Biochemist: The target is a TetR/AcrR family transcriptional regulator, and the binder is a 67-residue minibinder.

Target sequence: MPDKRRLILDAAVRVFARQGFHACRVSDIADEAGVAYGLVYHYFASKDEVLNTLFLERWNVMLEHIREVDAKPLPVREKLAAIAAFIIDSYRHDPDLMKVIIVEVTRAANSFGQTHLAEIRTAYELIGGIVAKAQADGDFKDEIEARFAAMAFYGTIEQLLTGWIFGLLPQGAEEFERAKWLVVETVCGGLEHGGEGARRSREGPAGAHQHARGGAAK

Starting binder sequence: SNLTKAEKEAIYLDKLKGLKDSEDEIKELKSDSDDKDIRKESQQIIKMIQQKIKDLKQYYRDHIEPL

Predicted starting complex, target first:
């Protein structure tokens, strides 16, 4: 009855994060999970299958979240903020899993990105669709192709995660919230029309500056 | 959108290497054990992995090599 497959996957995250993917054996995963090694082999023929499963499960959760956010009647800035928050909060919640996905997938698989190219492409297409709709609606500049903007958006988030994983950036609740804000301000600020041109009912990027300069503080 | 032949071959070689590494690990575990149940289970797993290698090689011949 208990999901032994899940138990094995959770153990694999701990082993991969601790030992690295290359140094790990399937028997190390079995020992960590407290199961016979034959049970691991019942579900997974190789540690590569284990890592691929972990990647696809986590990636598909992200894809579903992006689809759910995109379906909501929200301004584009709020959609991108929700996506950035989801990814950063995923690191806060399970840093070992995010370390494994980012570090061990990139380093461990000569062709891993090729194996999952369709899933990776789908994420960029979903984010690019959000950007493209905003460009068509006049909320975003249309000078930058939406696919490049999507990659810049995700890449900014991924580099922040890399910074935390390698200890290059401070961690803490305030730092994570500032990072979410920074991603949105830099990417959306760069894509929104300048403060003079395309004001929305909400304060746009220039409106946020105008609010800070002209509103309460100054 | 479509993977090149070279990209499909790289994926194939990675999968094959993973299966062969698992086969080697289980053969070592089997040879190091005096426990009859462990040896029997290990042999069953070795056979399962060998069949997966055979199927993977057949898939390569049928779907990648001709490209």
């Amino acid at each position: 009855m208990p999901d032994k497959r899940r138990l094995i996957l959770d153990a694999a995250v701990r082993v991969f994060a601790r030992q690295g993917f290359h140094a790990c054996r399937v028997s190390d995963i079995a020992d960590e999970a407290g199961v016979a090694y034959g049970l691991v082999y019942h579900y997974f023929a190789s540690k590569d299958e284990v890592l691929n499963t972990l990647f696809l499960e986590r990636w598909n959760v992200m894809l579903e979240h992006i689809r759910e956010v995109d379906a909501k009647p929200l301004p584009v800035r709020e959609k991108l903020a929700a996506i950035a928050a989801f990814i950063i909060d995923s690191y806060r919640h399970d840093p070992d899993l995010m370390k494994v996905i980012i570090v061990e997938v990139t380093r461990a698989a000569n062709s891993f990105g090729q194996t999952h190219l369709a899933e990776i492409r789908t994420a960029y297409e979903l984010i690019g669709g959000i950007v493209a709709k905003a460009q068509a609606d006049g909320d975003f500049k249309d000078e930058i192709e939406a696919r490049f903007a999507a990659m810049a958006f995700y890449g900014t988030i991924e580099q922040l995660l890399t910074g935390w994983i390698f200890g290059l950036l401070p961690q803490g609740a305030e730092e994570f919230e500032r990072a979410k804000w920074l991603v949105v301000e830099t990417v959306c600020g760069g894509l929104e029309h300048g403060g003079e041109g395309a004001r929305r009912s909400r304060e746009g990027p220039a409106g946020a500056h105008q609010h800070a300069r002209g509103g309460a503080a100054k | 959108s479509n993977l090149t032949k070279a990209e499909k071959e790289a994926i194939y070689l990675d999968k094959l290497k993973g299966l062969k590494d698992s086969e080697d690990e289980i053969k070592e575990l089997k040879s190091d054990s005096d426990d009859k149940d462990i040896r029997k289970e290990s042999q069953q797993i070795i056979k399962m992995i060998q069949q997966k290698i055979k199927d993977l090689k057949q898939y390569y011949r049928d779907h990648i090599e001709p490209l």

Where does the binder sit?

Structural biologist: Its helices 1 and 2 meet a largely helical site around target Y37 and Y41. Helix 1 also makes polar contacts with target R25, V26 and S27, and reaches target T115. All structures and outcomes here are computed predictions, not experimental measurements.

Biochemist: Each trial modifies the best binder so far, the baseline, and is compared with it. What does S42I do in trial 1?

Structural biologist: It ranks lower. Binder S42, on helix 2, hydrogen bonds to target Y37. Isoleucine has no hydroxyl and adds bulk, which may explain the result, but the variant has no reliably predicted binding position.

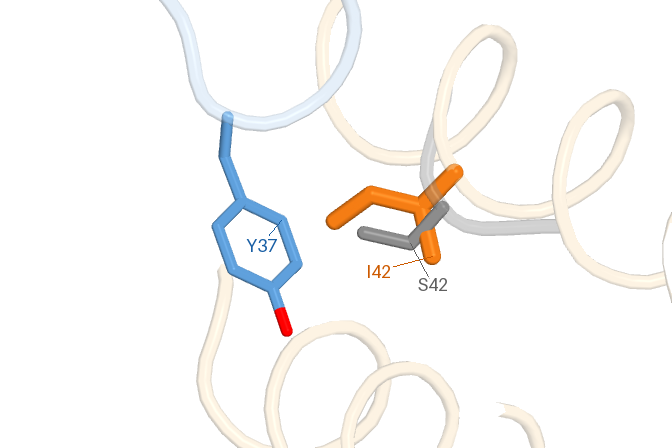
S42I beside target Y37, with the old side chain gray, the new one orange and target residues blue. The close-ups each come from a single predicted structure, whose polar contacts are dashed; the description keeps to bonds found in a majority of the models.

Biochemist: Trial 2 pairs E7L with I49V.

Structural biologist: The pair is predicted to bind worse. Binder E7, on helix 1, has no steady partner, while I49, on helix 2, rests against target Y41. The shorter valine might reach that ring less well, but the variant's placement is uncertain and neither change is tested alone.

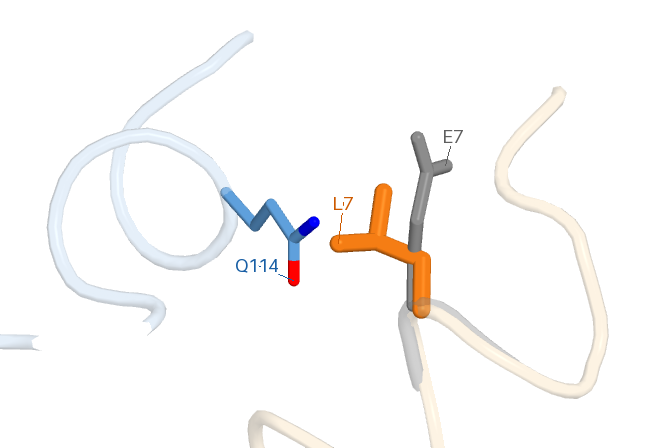
E7L near target Q114, with the variant laid onto the baseline's pose.

Biochemist: And I11T in trial 3?

Structural biologist: It ranks about the same, so the baseline stays. Threonine lies against target T115 as isoleucine does, suggesting that this helix 1 position tolerates a smaller, more polar side chain. Elsewhere, binder L3 gains contact with target A118, and binder M48 leaves target Y41.

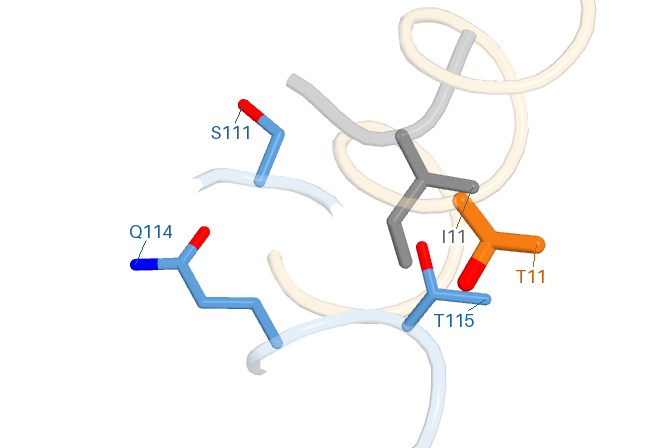
I11T with target S111, Q114 and T115.

Biochemist: Trial 4 reverses a charge with E41K.

Structural biologist: That is expected to reduce affinity. Binder E41, on helix 2, only grazes target G38, and the lysine variant cannot be placed with confidence. The contacts do not explain this result.

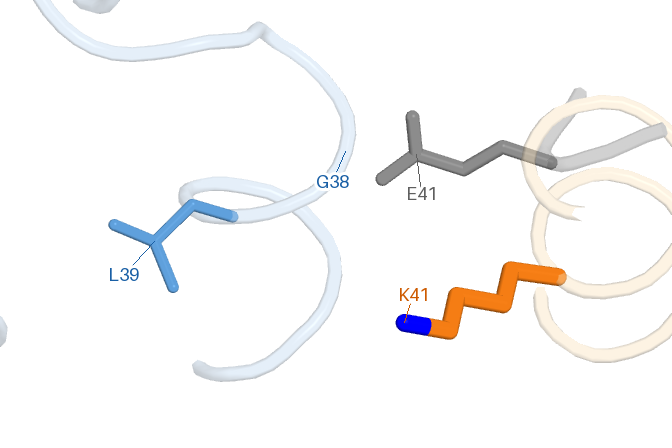
E41K with target G38 and L39.

Biochemist: What about I26F in trial 5?

Structural biologist: It comes out behind in the prediction. Binder I26, on helix 1, nestles against target Y37 and Y41. Phenylalanine is also hydrophobic, so its larger, flatter shape may be the difficulty, though there is no dependable pose to confirm that.

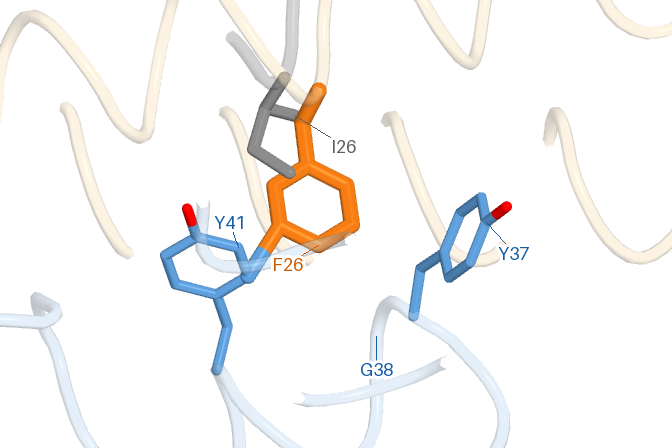
I26F with target Y37, G38 and Y41.

Biochemist: Trial 6 combines S1Y and E41S.

Structural biologist: The combination ranks lower. Binder S1, in the loop that begins the chain, makes no lasting target contact, and binder E41 hardly meets target G38. The variant's binding position is unresolved, and the contacts give no reason to single out either change.

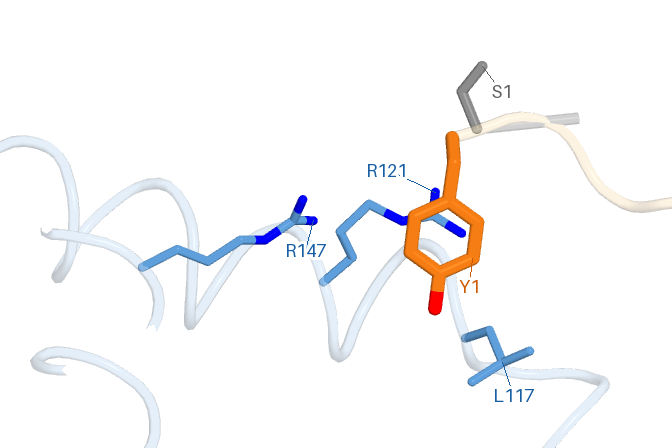
S1Y with target L117, R121 and R147.

Biochemist: How do E25V and E41Y fare in trial 7?

Structural biologist: They are predicted to bind worse. Binder E25, on helix 1, lies against target R25 and hydrogen bonds to the backbone of target V26 and S27, as well as the S27 side chain. Valine's side chain cannot make those bonds. Still, no clear pose emerges, and replacing binder E41 beside target G38 may contribute.

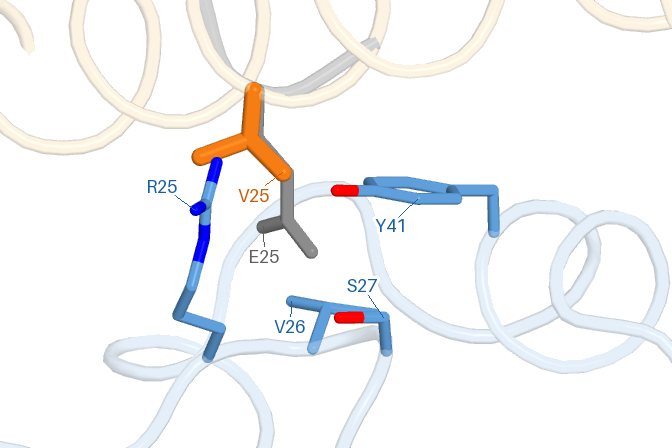
E25V with target R25, V26, S27 and Y41, the variant overlaid on the baseline's pose.

Biochemist: Trial 8 brings S22I and I45S.

Structural biologist: Together they are expected to reduce affinity. Binder S22, on helix 1, touches target Y41 and hydrogen bonds to the backbone of target A45. Binder I45, on helix 2, sits against target Y37 and Y41. Losing either the hydroxyl or the hydrophobic bulk could matter, but the effects cannot be separated and the new contacts are uncertain.

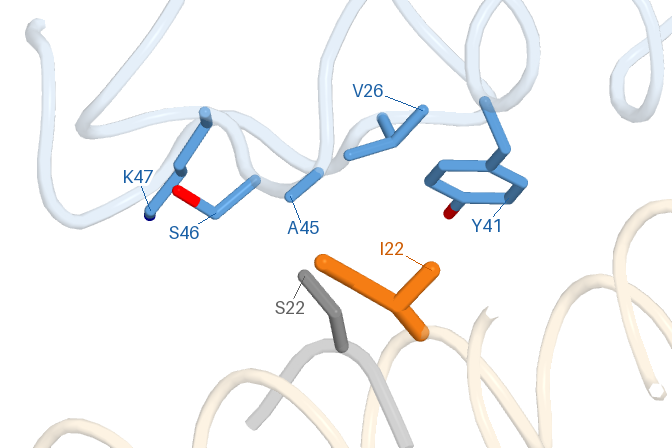
S22I with target V26, Y41, A45, S46 and K47.

Biochemist: What happens with E25M in trial 9?

Structural biologist: It ranks lower, without a trustworthy pose. Methionine has roughly glutamate's reach but lacks the carboxylate that accepts hydrogen bonds from target V26 and S27. Length alone seems insufficient here.

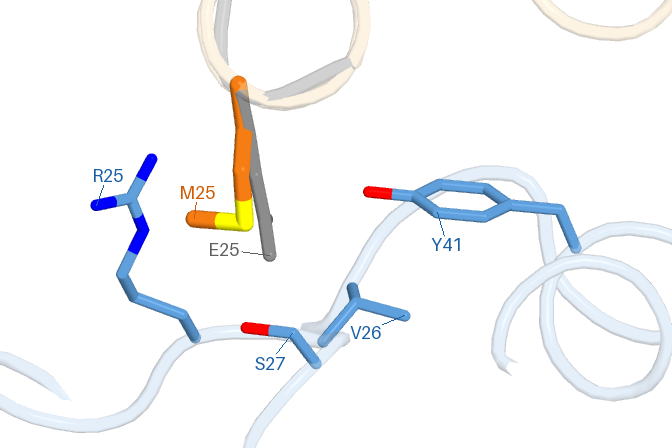
E25M with target R25, V26, S27 and Y41, the variant superimposed on the baseline's pose.

Biochemist: Trial 10 is I26R.

Structural biologist: This variant comes out behind in the prediction and settles into no clear binding position. A long, charged side chain replaces a compact hydrophobic one against target Y37 and Y41. Taken with I26F, that suggests the spot prefers a modestly sized aliphatic residue.

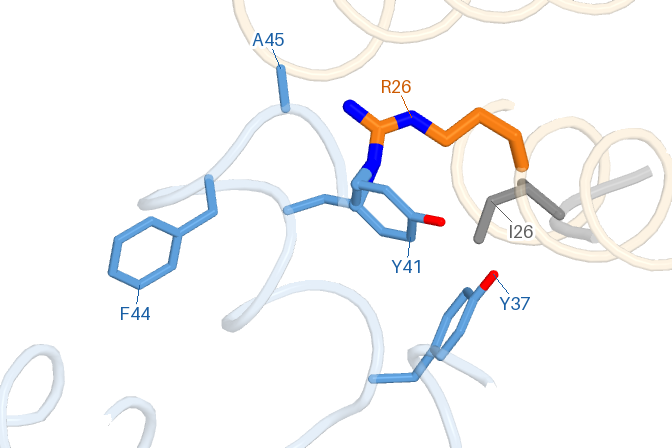
I26R with target Y37, Y41, F44 and A45.

Biochemist: And E25V by itself, in trial 11?

Structural biologist: It is predicted to bind worse, so this change is unfavorable even without E41Y. Its placement is again doubtful. Valine and methionine both lack the group that bonds to target V26 and S27, a likely common cause.

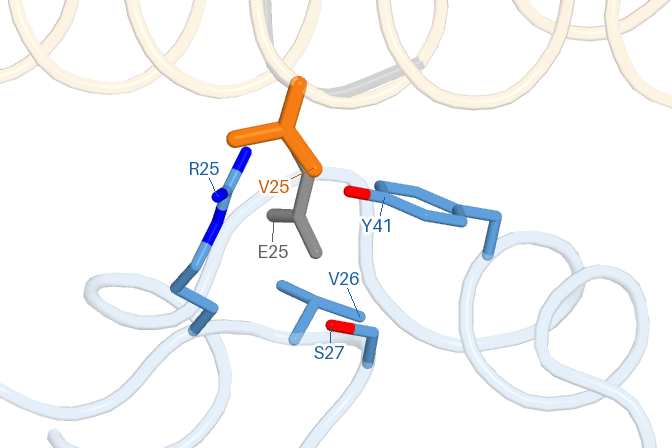
E25V laid onto the baseline's pose, beside target R25, V26, S27 and Y41.

Biochemist: Trial 12 is I45L.

Structural biologist: It ranks far higher and becomes the baseline. Leucine meets target Y37 and Y41, just as isoleucine does. Around it, binder I49 shifts from target Y41 to A45, binder I26 loses target Y37, and binder M48 loses target Y41. Leucine branches farther from the backbone and generally suits helices better, so it may fit the rings more comfortably. The contacts alone do not explain so large a gain.

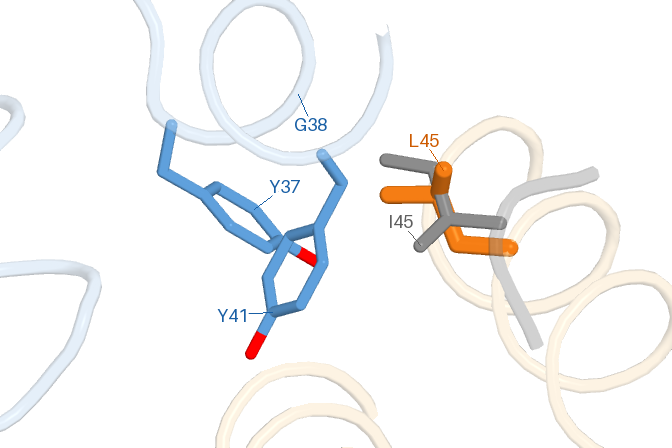
I45L with target Y37, G38 and Y41.

Biochemist: With L45 in place, what does E41F do in trial 13?

Structural biologist: It is expected to reduce affinity sharply. Binder E41 still only brushes target G38, and the variant has no reliable pose. Every replacement tried here removes a negative charge, so longer-range electrostatics could be involved, but that is conjecture.

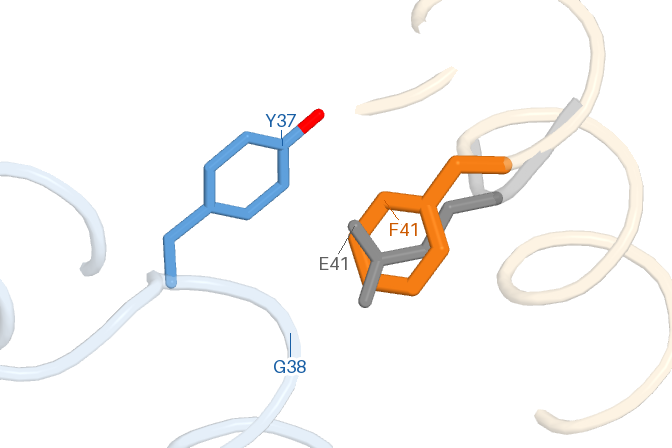
E41F with target Y37 and G38.

Biochemist: Trial 14 combines E7R and L45Q.

Structural biologist: They come out far behind in the prediction. Binder Q45 loses leucine's packing against target Y37 and Y41, and merely skims G38 and Y41. Binder R7 lies against target Q114 and hydrogen bonds to its backbone, whereas E7 only grazes target L117. Binder D14 also switches its hydrogen bonding from target T115 to S111. The lost hydrophobic packing is a plausible cause, although neither change is isolated.

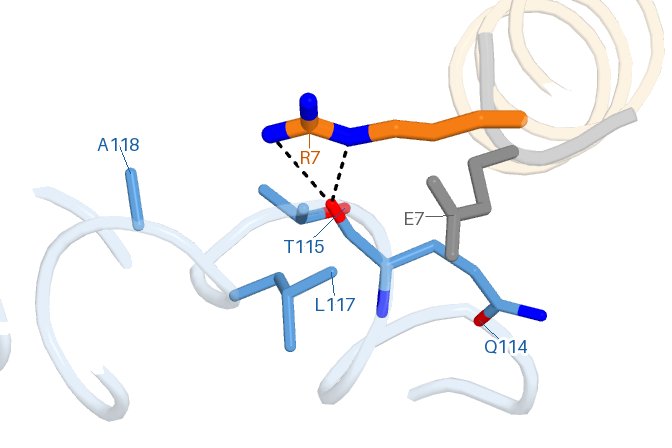
E7R with target Q114, T115, L117 and A118.

Biochemist: How about D14Q in trial 15?

Structural biologist: It is predicted to bind better and joins L45 in the baseline. Binder D14, on helix 1, hydrogen bonds to target T115. Glutamine instead bonds to target D48 and N52 while resting against F112 and T115. Its extra length and neutral amide, which can donate hydrogen bonds, probably suit the acidic D48. The gain comes despite binder D21 now sitting near that same negative charge.

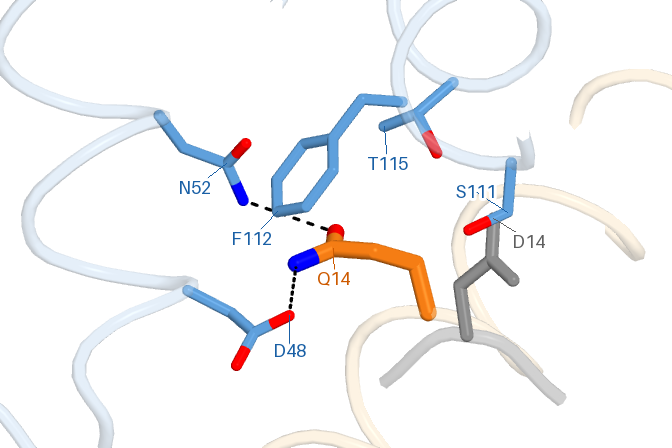
D14Q with target D48, N52, S111, F112 and T115.

Biochemist: Trial 16 pairs A10I with L29R.

Structural biologist: The pair is expected to enhance affinity, and both changes are kept. These helix 1 positions retain their partners: binder I10 lies against target Q114, and binder R29 against target Y37. Binder E25 gains a hydrogen bond to target Y37, and binder I49 regains target Y41. Isoleucine offers more packing surface than alanine, and arginine can lie along an aromatic ring, but neither can be credited separately.

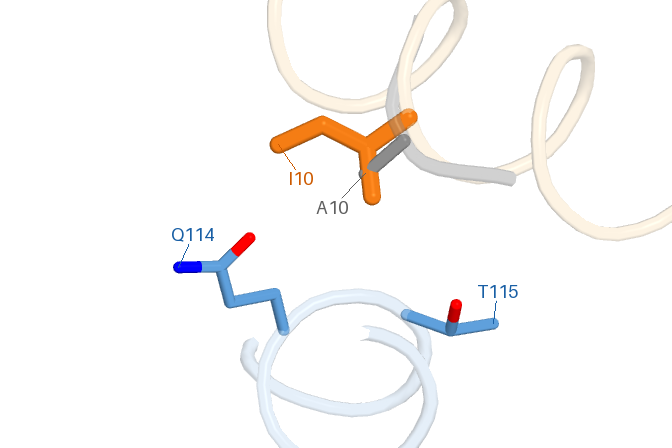
A10I with target Q114 and T115.

Biochemist: Which design is best overall?

Structural biologist: The one carrying A10I, D14Q, L29R and I45L. It ranks far higher than the start, and its interface is predicted with confidence.

Final binder sequence: SNLTKAEKEIIYLQKLKGLKDSEDEIKERKSDSDDKDIRKESQQLIKMIQQKIKDLKQYYRDHIEPL

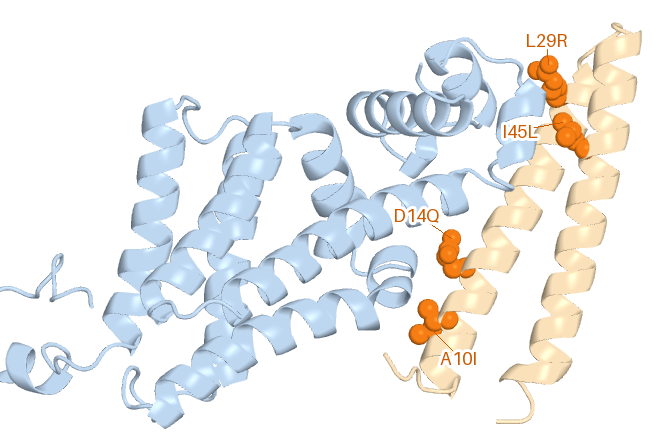
The whole final complex, with the target pale blue, the binder pale orange and side chains that differ from the start as orange spheres.

Biochemist: So what does this target want from a binder?

Structural biologist: The predictions favor aliphatic side chains against target Y37 and Y41: leucine at binder position 45, supported by isoleucines at 26 and 49. They also favor glutamate at binder 25, bonding to target V26, S27 and Y37, and glutamine at binder 14, reaching target D48 and N52. Binder I10 and R29 are favored as a pair, while position 11 accepts isoleucine or threonine.

Around that core in the final model, binder S22 and K52 meet target A45, and binder E7 and E28 form salt bridges with target R121 and R25 respectively, though no trial isolates their contributions.

The predictions argue against valine or methionine at binder 25, larger residues at 26, isoleucine in place of S42, and replacing E41 despite its scant contact. Polar residues at binder 45 also look unfavorable, although that evidence comes only from paired changes.